# Mutating a nanobody against a ribonuclease P protein

The starting design was a nanobody modelled against the ribonuclease P protein component from Chloroflexota, with its CDR3 loop lying across the target's strands and neighbouring helices.

Target: MHRDLRLRKNSDFQRVRQAGKSVANQLLVLVHAANAEGQSRFGFAVGKKLGGAVERNKIKRRLREQVRLHLRANRLRGGVDVIIIARPGARGTDHNALTRALDDLIRRAGLWQGEKG

Starting nanobody: QVQLVESGGGLVQAGGSLRLACIASGRSLGEYDFAWFRQAPGKEREFVAAIDWDGSSTYYGESVKGRFTISRDNAKNTVYLQMNRLKPEDTAVYFCAADYYLDDILSRESEIAFWGQGTQVTVSS

The two are predicted to dock like this:
Amino acid sequence: MHRDLRLRKNSDFQRVRQAGKSVANQLLVLVHAANAEGQSRFGFAVGKKLGGAVERNKIKRRLREQVRLHLRANRLRGGVDVIIIARPGARGTDHNALTRALDDLIRRAGLWQGEKG
Amino acid sequence: QVQLVESGGGLVQAGGSLRLACIASGRSLGEYDFAWFRQAPGKEREFVAAIDWDGSSTYYGESVKGRFTISRDNAKNTVYLQMNRLKPEDTAVYFCAADYYLDDILSRESEIAFWGQGTQVTVSS
């Protein structure tokens, strides 16, 4: 994922977590808030309950790759900061289940291109 | 976006019991992990107990294990702390806290997204 499209600052993470809107399922939480940047930015959080650094990084990579595919296909709207949070249930989940869980939350949050936010 | 209000604090004699409640408004509790913290005068804030978003796991500070029980009722948007066999050392302001995940709570508690105002518990000898 391009560096310009990553949500990186702790202050941005806190702003989105505290002021944003959220949707959740058994595997993930998606929190989102409008930004002034024009481009949407994406951050990922995977807590220590999901395993060691190797396991957590695998989950992050799978989520980042799915977001990257959507961005390359121009499926995601702009103007939004988004945090995708893995719940403990995501540990050991197959790739297709994780992908479906993420896409479900993107739809429910209104983040597909052309949708109202 | 979520507001937390604690209740149930008060004065109790040593050996007694109290039940604290943390009531959430603005959002459903089912999205959040919850924890109780406490702070005695002149001391740093101390972890007391935590419960996962679905109630599947609970965690306790060493000083309260076996005496305190955390529970949640998501239909009532409420988290409880049952405190039994209270000691003077349990005297503190008790705070409810919530976030989408709390497994970093002991290392990053300053970054927890939502806090209540606290409720005073005083245990007399």

Residues are numbered sequentially along each chain, not by an antibody scheme. In CDR3, Tyr100 and Tyr101 covered a hydrophobic patch formed by target Val29, Val31, Ala45 and Ile85. Around them, binder Asp99 and Asp52 formed salt bridges with target Arg17 and Lys49, respectively, while CDR1 met target Ser22 and Arg87. All structures and binding outcomes here were computed, and none was measured.

## Tyr101Met

With Tyr101Met, predicted binding went up sharply. Methionine kept the tyrosine's contacts with target Ala45 and Ile85 and added Val46, suggesting that a flexible nonpolar chain fitted this surface better. Binder Asp104 also gained a salt bridge to target Arg17, binder Glu111 hydrogen-bonded to target Gln14, and binder Arg108 no longer held its like charge near target Arg17. The mutation was carried forward.

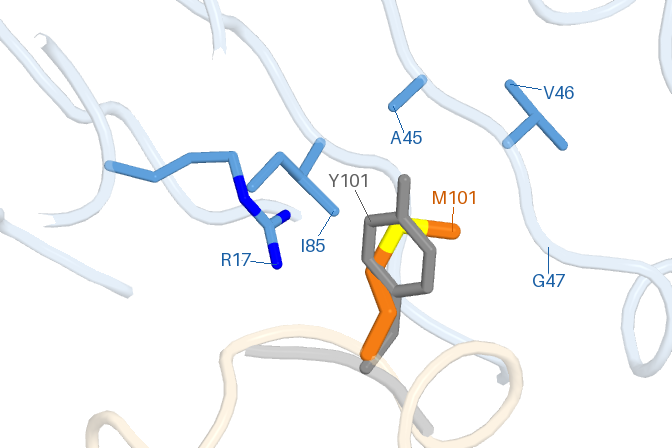
Tyr101Met near target Ala45, Val46 and Ile85, with the old side chain gray, the new one orange and target residues blue. Here and below, any dashes link polar atoms that lie close in one sampled model; the discussion ignores those that don't recur across predictions.

## Arg27Lys/Tyr100Ser

Built from the best design so far, Arg27Lys/Tyr100Ser was predicted to be much the weaker binder. Arg27 had rested against target Lys21, and Tyr100 against target Arg17, Ser22, Val29, Val31 and Ile85. The mutant could not be placed reliably and was dropped. Loss of the ring was a plausible cause, although the two mutations were not separated here.

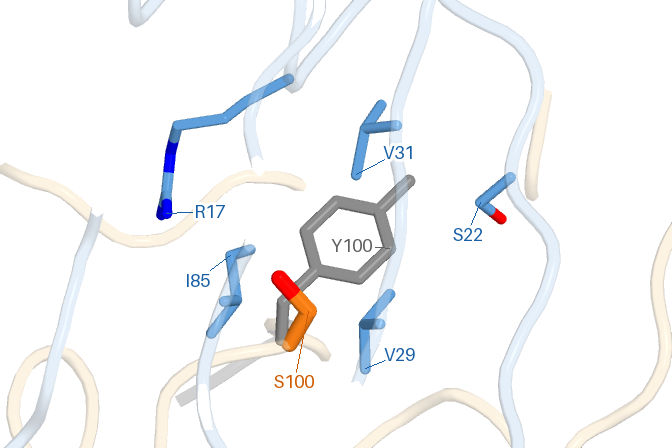
Tyr100Ser, laid onto the earlier design's pose, with target Arg17, Ser22, Val29, Val31 and Ile85.

## Trp53Gln

Assessed computationally, Trp53Gln underperformed the best design so far. In CDR2, tryptophan had packed against target Gln26 and Arg87, whereas glutamine offered a hydrogen bond to Arg87. Binder Glu31 also lost its packing on target Ser22 and its backbone hydrogen bond to target Arg87. The new bond apparently could not replace a broad ring, and Trp53 stayed.

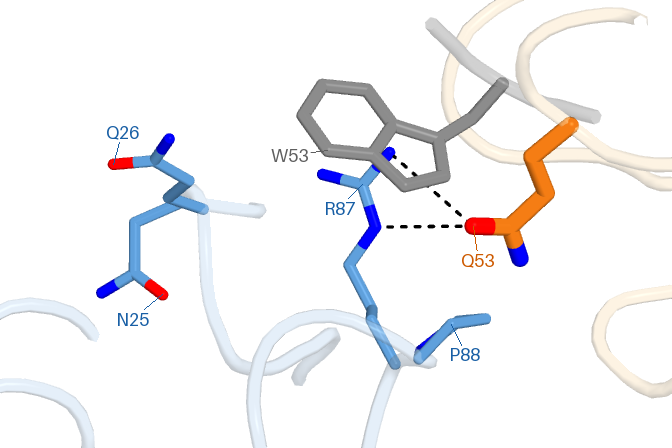
Trp53Gln beside target Gln26 and Arg87.

## Phe114Tyr

Phe114Tyr reduced predicted binding relative to the best design so far. This CDR3 phenylalanine had lain against target Gln18 in a helix, while tyrosine hydrogen-bonded to the backbone of target Arg17 instead. The packing was probably worth more than the hydroxyl's bond. Phenylalanine was retained.

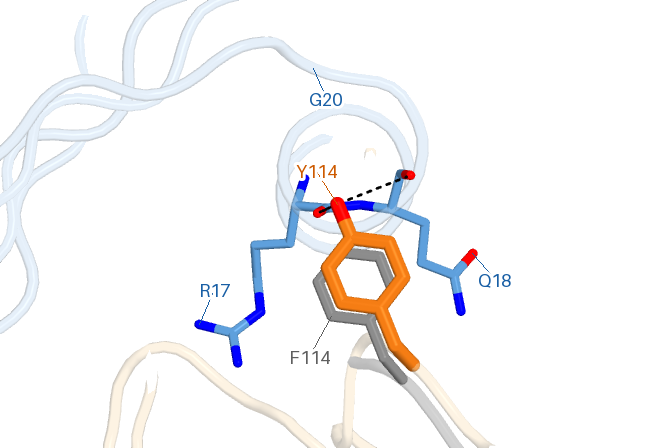
Phe114Tyr with target Arg17, Gln18 and Gly20.

## Tyr100Ala

With Tyr100Ala, predicted binding went down steeply. A methyl group replaced the side chain that had stretched from target Arg17 to the hydrophobic patch, and no dependable binding arrangement emerged. This mutant, also discarded, showed that removing the ring was enough by itself to disrupt the modelled complex.

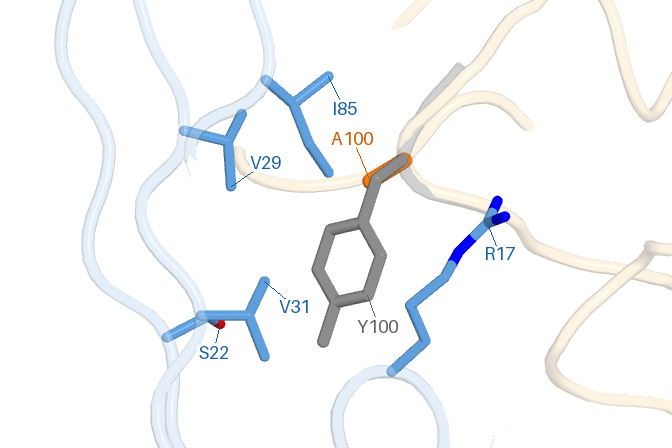
Tyr100Ala among target Arg17, Ser22, Val29, Val31 and Ile85.

## Ser57Asp/Phe114Glu

The Ser57Asp/Phe114Glu mutant was expected to bind far more weakly than the best design so far. Ser57 in CDR2 had hydrogen-bonded to target Lys49, and Phe114 had covered target Gln18. Although acidic groups might seem suited to this basic surface, the mutant's position on the target was uncertain, and neither mutation could be blamed alone. Both were discarded.

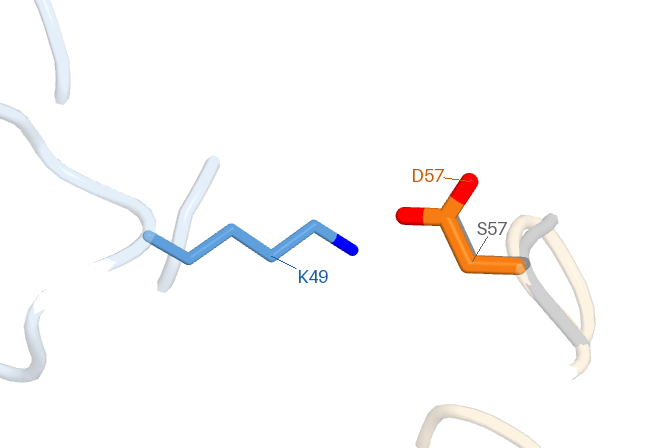
Ser57Asp, superimposed on the earlier design's pose, beside target Lys49.

## Asp99Ser/Tyr100Arg

In the predictions, Asp99Ser/Tyr100Arg fell far short of the best design so far. Ser99 lost the salt bridge to target Arg17 and found no lasting partner. Arg100 hydrogen-bonded to target Ser22 and the backbones of Arg17 and Gly20, but gave up packing on target Arg17, Val29 and Ile85. Binder Arg108 again approached target Arg17. Charge repulsion and poorer hydrophobic coverage may both have contributed, and neither mutation was kept.

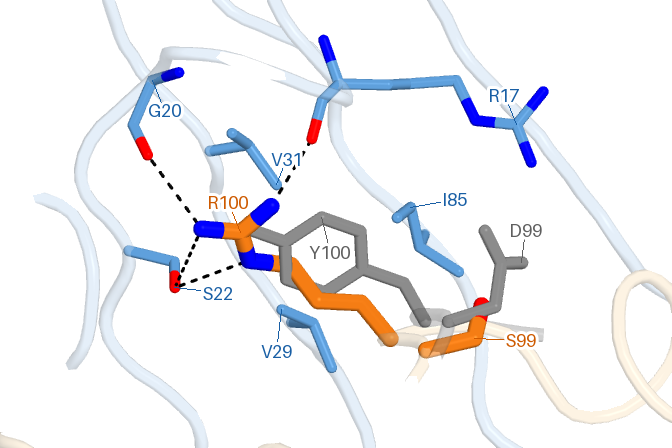
Asp99Ser/Tyr100Arg with target Arg17, Gly20, Ser22, Val29, Val31 and Ile85.

## Ile112Val

The effect of Ile112Val was to reduce computed binding. This CDR3 isoleucine had only grazed target Gln18, and valine made similarly faint contact with target Arg17 and Gln18. Those contacts did not explain the result, although neighbouring binder Glu111 lost its hydrogen bond to target Gln14. Isoleucine stayed.

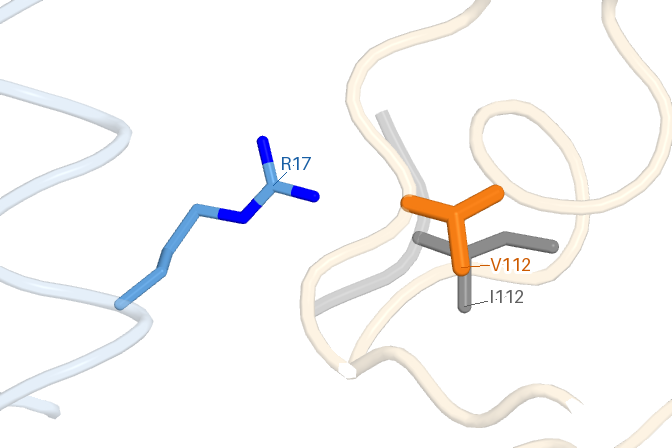
Ile112Val near target Arg17.

## Glu31Ile/Tyr100His

With Glu31Ile/Tyr100His, predicted binding went up. In CDR1, Ile31 gave up glutamate's hydrogen bond to target Ser22 and contact with target Ala24, but still packed on Ser22 and kept the backbone bond to target Arg87. His100 no longer reached target Val29, yet held a ring against target Arg17, Val31 and Ile85 and hydrogen-bonded to Ser22.

The target serine had thus changed hydrogen-bonding partners. The mutations may have complemented each other, and they were carried forward together.

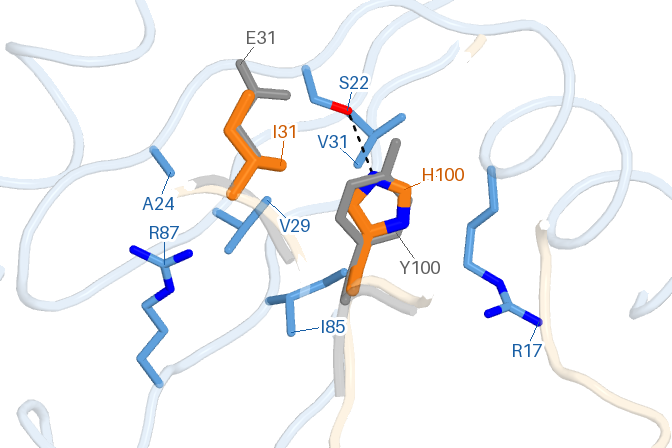
Glu31Ile/Tyr100His with target Arg17, Ser22, Val31, Ile85 and Arg87.

## Asp52Trp

Built from this new best design, Asp52Trp was predicted to be the weaker binder. The CDR2 aspartate had only brushed target Lys49 in the preceding model, and tryptophan packed against it. Despite further new contacts elsewhere, binder Asp104 and Glu111 both lost salt bridges to target Arg17. The bulky ring may have shifted how the nanobody sat, and it was not adopted.

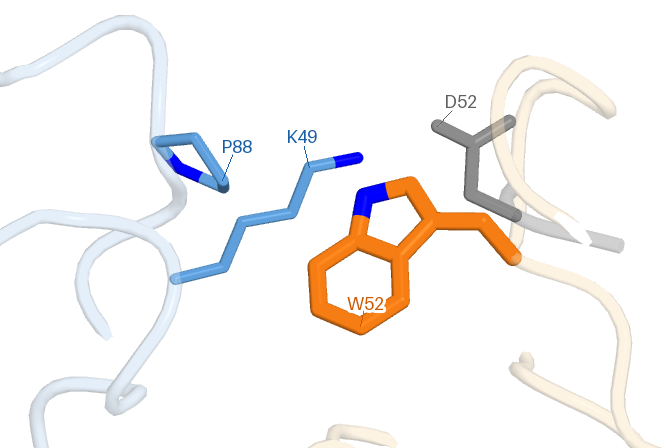
Asp52Trp beside target Lys49 and Pro88.

## Gly30Ser/Ile112Glu

As modelled, Gly30Ser/Ile112Glu greatly underperformed the best design so far. The backbone of Gly30 in CDR1 had hydrogen-bonded to target Arg87, while Ile112 had lightly touched target Gln18. The mutant gave no trustworthy complex and was set aside. Losing glycine's flexibility or charging a nonpolar position could have disturbed the loops, but the cause remained unresolved.

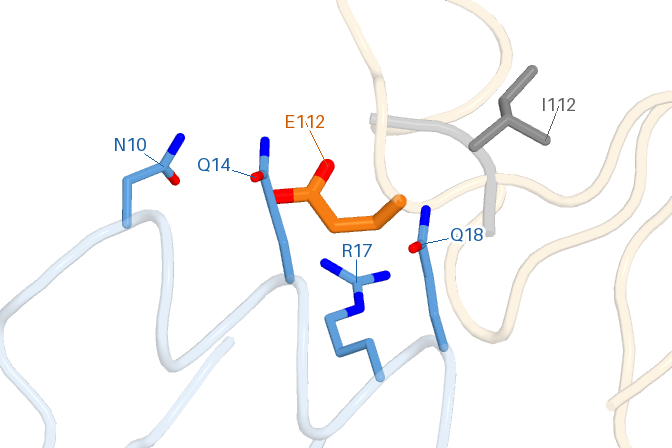
Ile112Glu with target Asn10, Gln14, Arg17 and Gln18.

## Leu102Ile/Glu111Pro

Leu102Ile/Glu111Pro improved predicted binding over the best design so far. Within CDR3, position 102 stayed in marginal contact with target Lys49. Pro111 gave up a salt bridge to target Arg17, kept the backbone hydrogen bond to it, and packed against target Gln14. Binder Tyr59 lost a hydrogen bond to target Lys49, and binder Asp103 its packing on target Lys48. Proline may have stiffened the loop usefully, but neither mutation was tested alone. Both were carried forward.

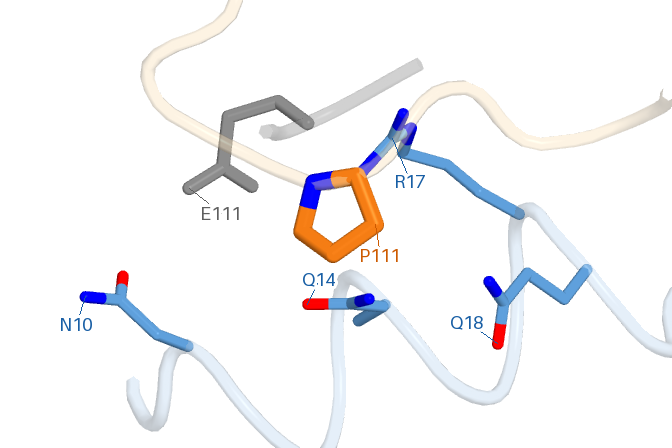
Glu111Pro with target Asn10, Gln14, Arg17 and Gln18.

## Ile31Gln

With Ile31Gln, predicted binding went down. Glutamine hydrogen-bonded to target Ser22 and touched Ala24, but lacked isoleucine's packing on Ser22 and backbone bond to target Arg87. Binder His100 and Phe114 also lost their packing on target Ile85 and Gln18, respectively. A second polar partner for the serine may have unsettled the histidine. Ile31 was kept.

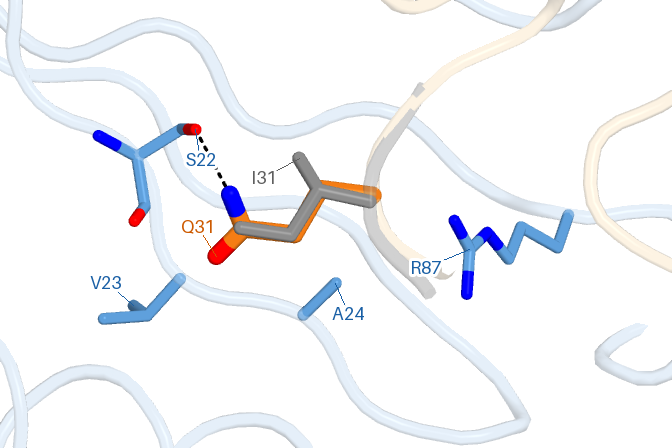
Ile31Gln near target Ser22, Ala24 and Arg87.

## Asp52Ser

The Asp52Ser mutant was predicted to bind neither more strongly nor more weakly than the best design so far. In that design Asp52 formed a salt bridge with target Lys49, whereas serine made no consistent contact. The bridge therefore seemed to contribute little, as is common for exposed charge pairs. With no gain, Asp52 remained.

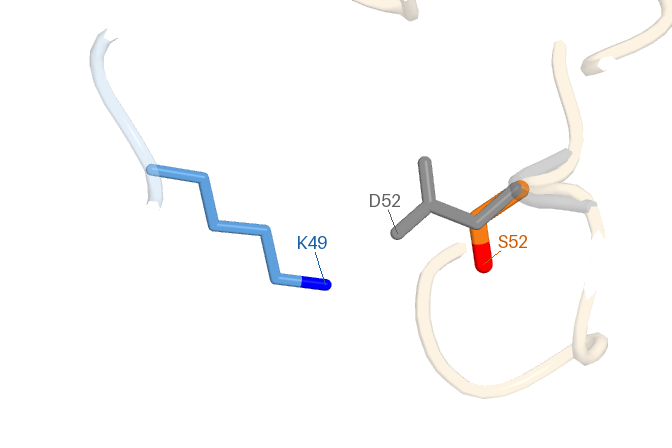
Asp52Ser beside target Lys49.

## Gly30Arg/Asp103Leu

Gly30Arg/Asp103Leu greatly reduced expected binding. Arg30 merely skimmed target Arg87, without glycine's backbone bond. In CDR3, Leu103 lost aspartate's packing on target Gly47 and hydrogen bond to the backbone of target Lys48. Binder Asp104 took over those contacts but left target Arg17, and binder His100 lost its packing on target Arg17 and Val31. This suggested a rearranged loop, to which either mutation could have contributed. Both were rejected.

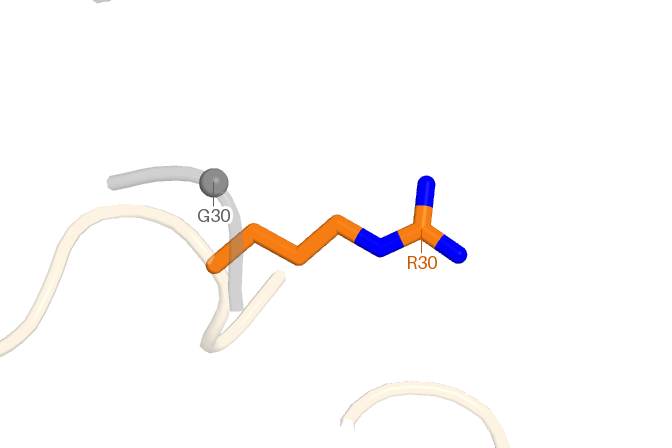
Gly30Arg, with no target residue close enough to be drawn.

## The resulting design

The best design overall was Glu31Ile/Tyr100His/Tyr101Met/Leu102Ile/Glu111Pro. Its interface was modelled with confidence, and its predicted binding was far better than that of the starting nanobody.

Final nanobody: QVQLVESGGGLVQAGGSLRLACIASGRSLGIYDFAWFRQAPGKEREFVAAIDWDGSSTYYGESVKGRFTISRDNAKNTVYLQMNRLKPEDTAVYFCAADHMIDDILSRESPIAFWGQGTQVTVSS

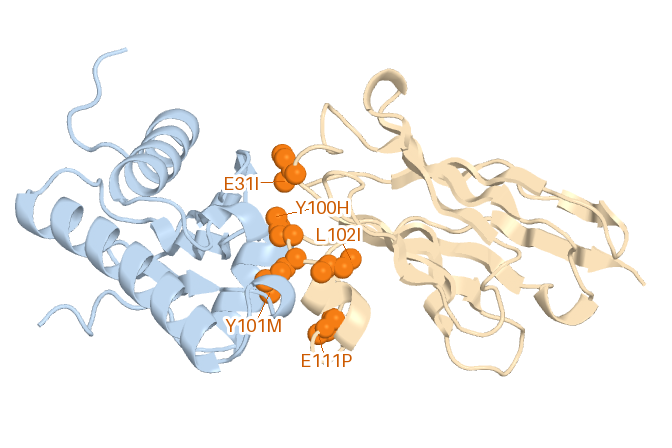
The final complex, with the target pale blue, the binder pale orange and side chains that differ from the start as orange spheres.

## What this target wants from a binder

The predictions favored an interface centred on binder positions 100 and 101: a ring against target Arg17, Val31 and Ile85, and a flexible nonpolar methionine against target Ala45 and Ile85. Histidine at 100 did best when introduced with isoleucine at 31, and proline at 111 was favored together with isoleucine at 102.

Around this core, the favored binder kept Asp99 and Asp104 paired with target Arg17, Asp103 bonded to the backbone of target Lys48, and Gly30 bonded to target Arg87, although none was tested individually. Binder Trp53 and Phe114 supplied aromatic packing at the edges, while position 52 accepted a small side chain with or without charge.

The predictions argued against removing the ring at binder position 100, adding bulk at 52, shortening Ile112, or trading packing for a hydrogen bond at 53 or 114, or at 31 once His100 was in place.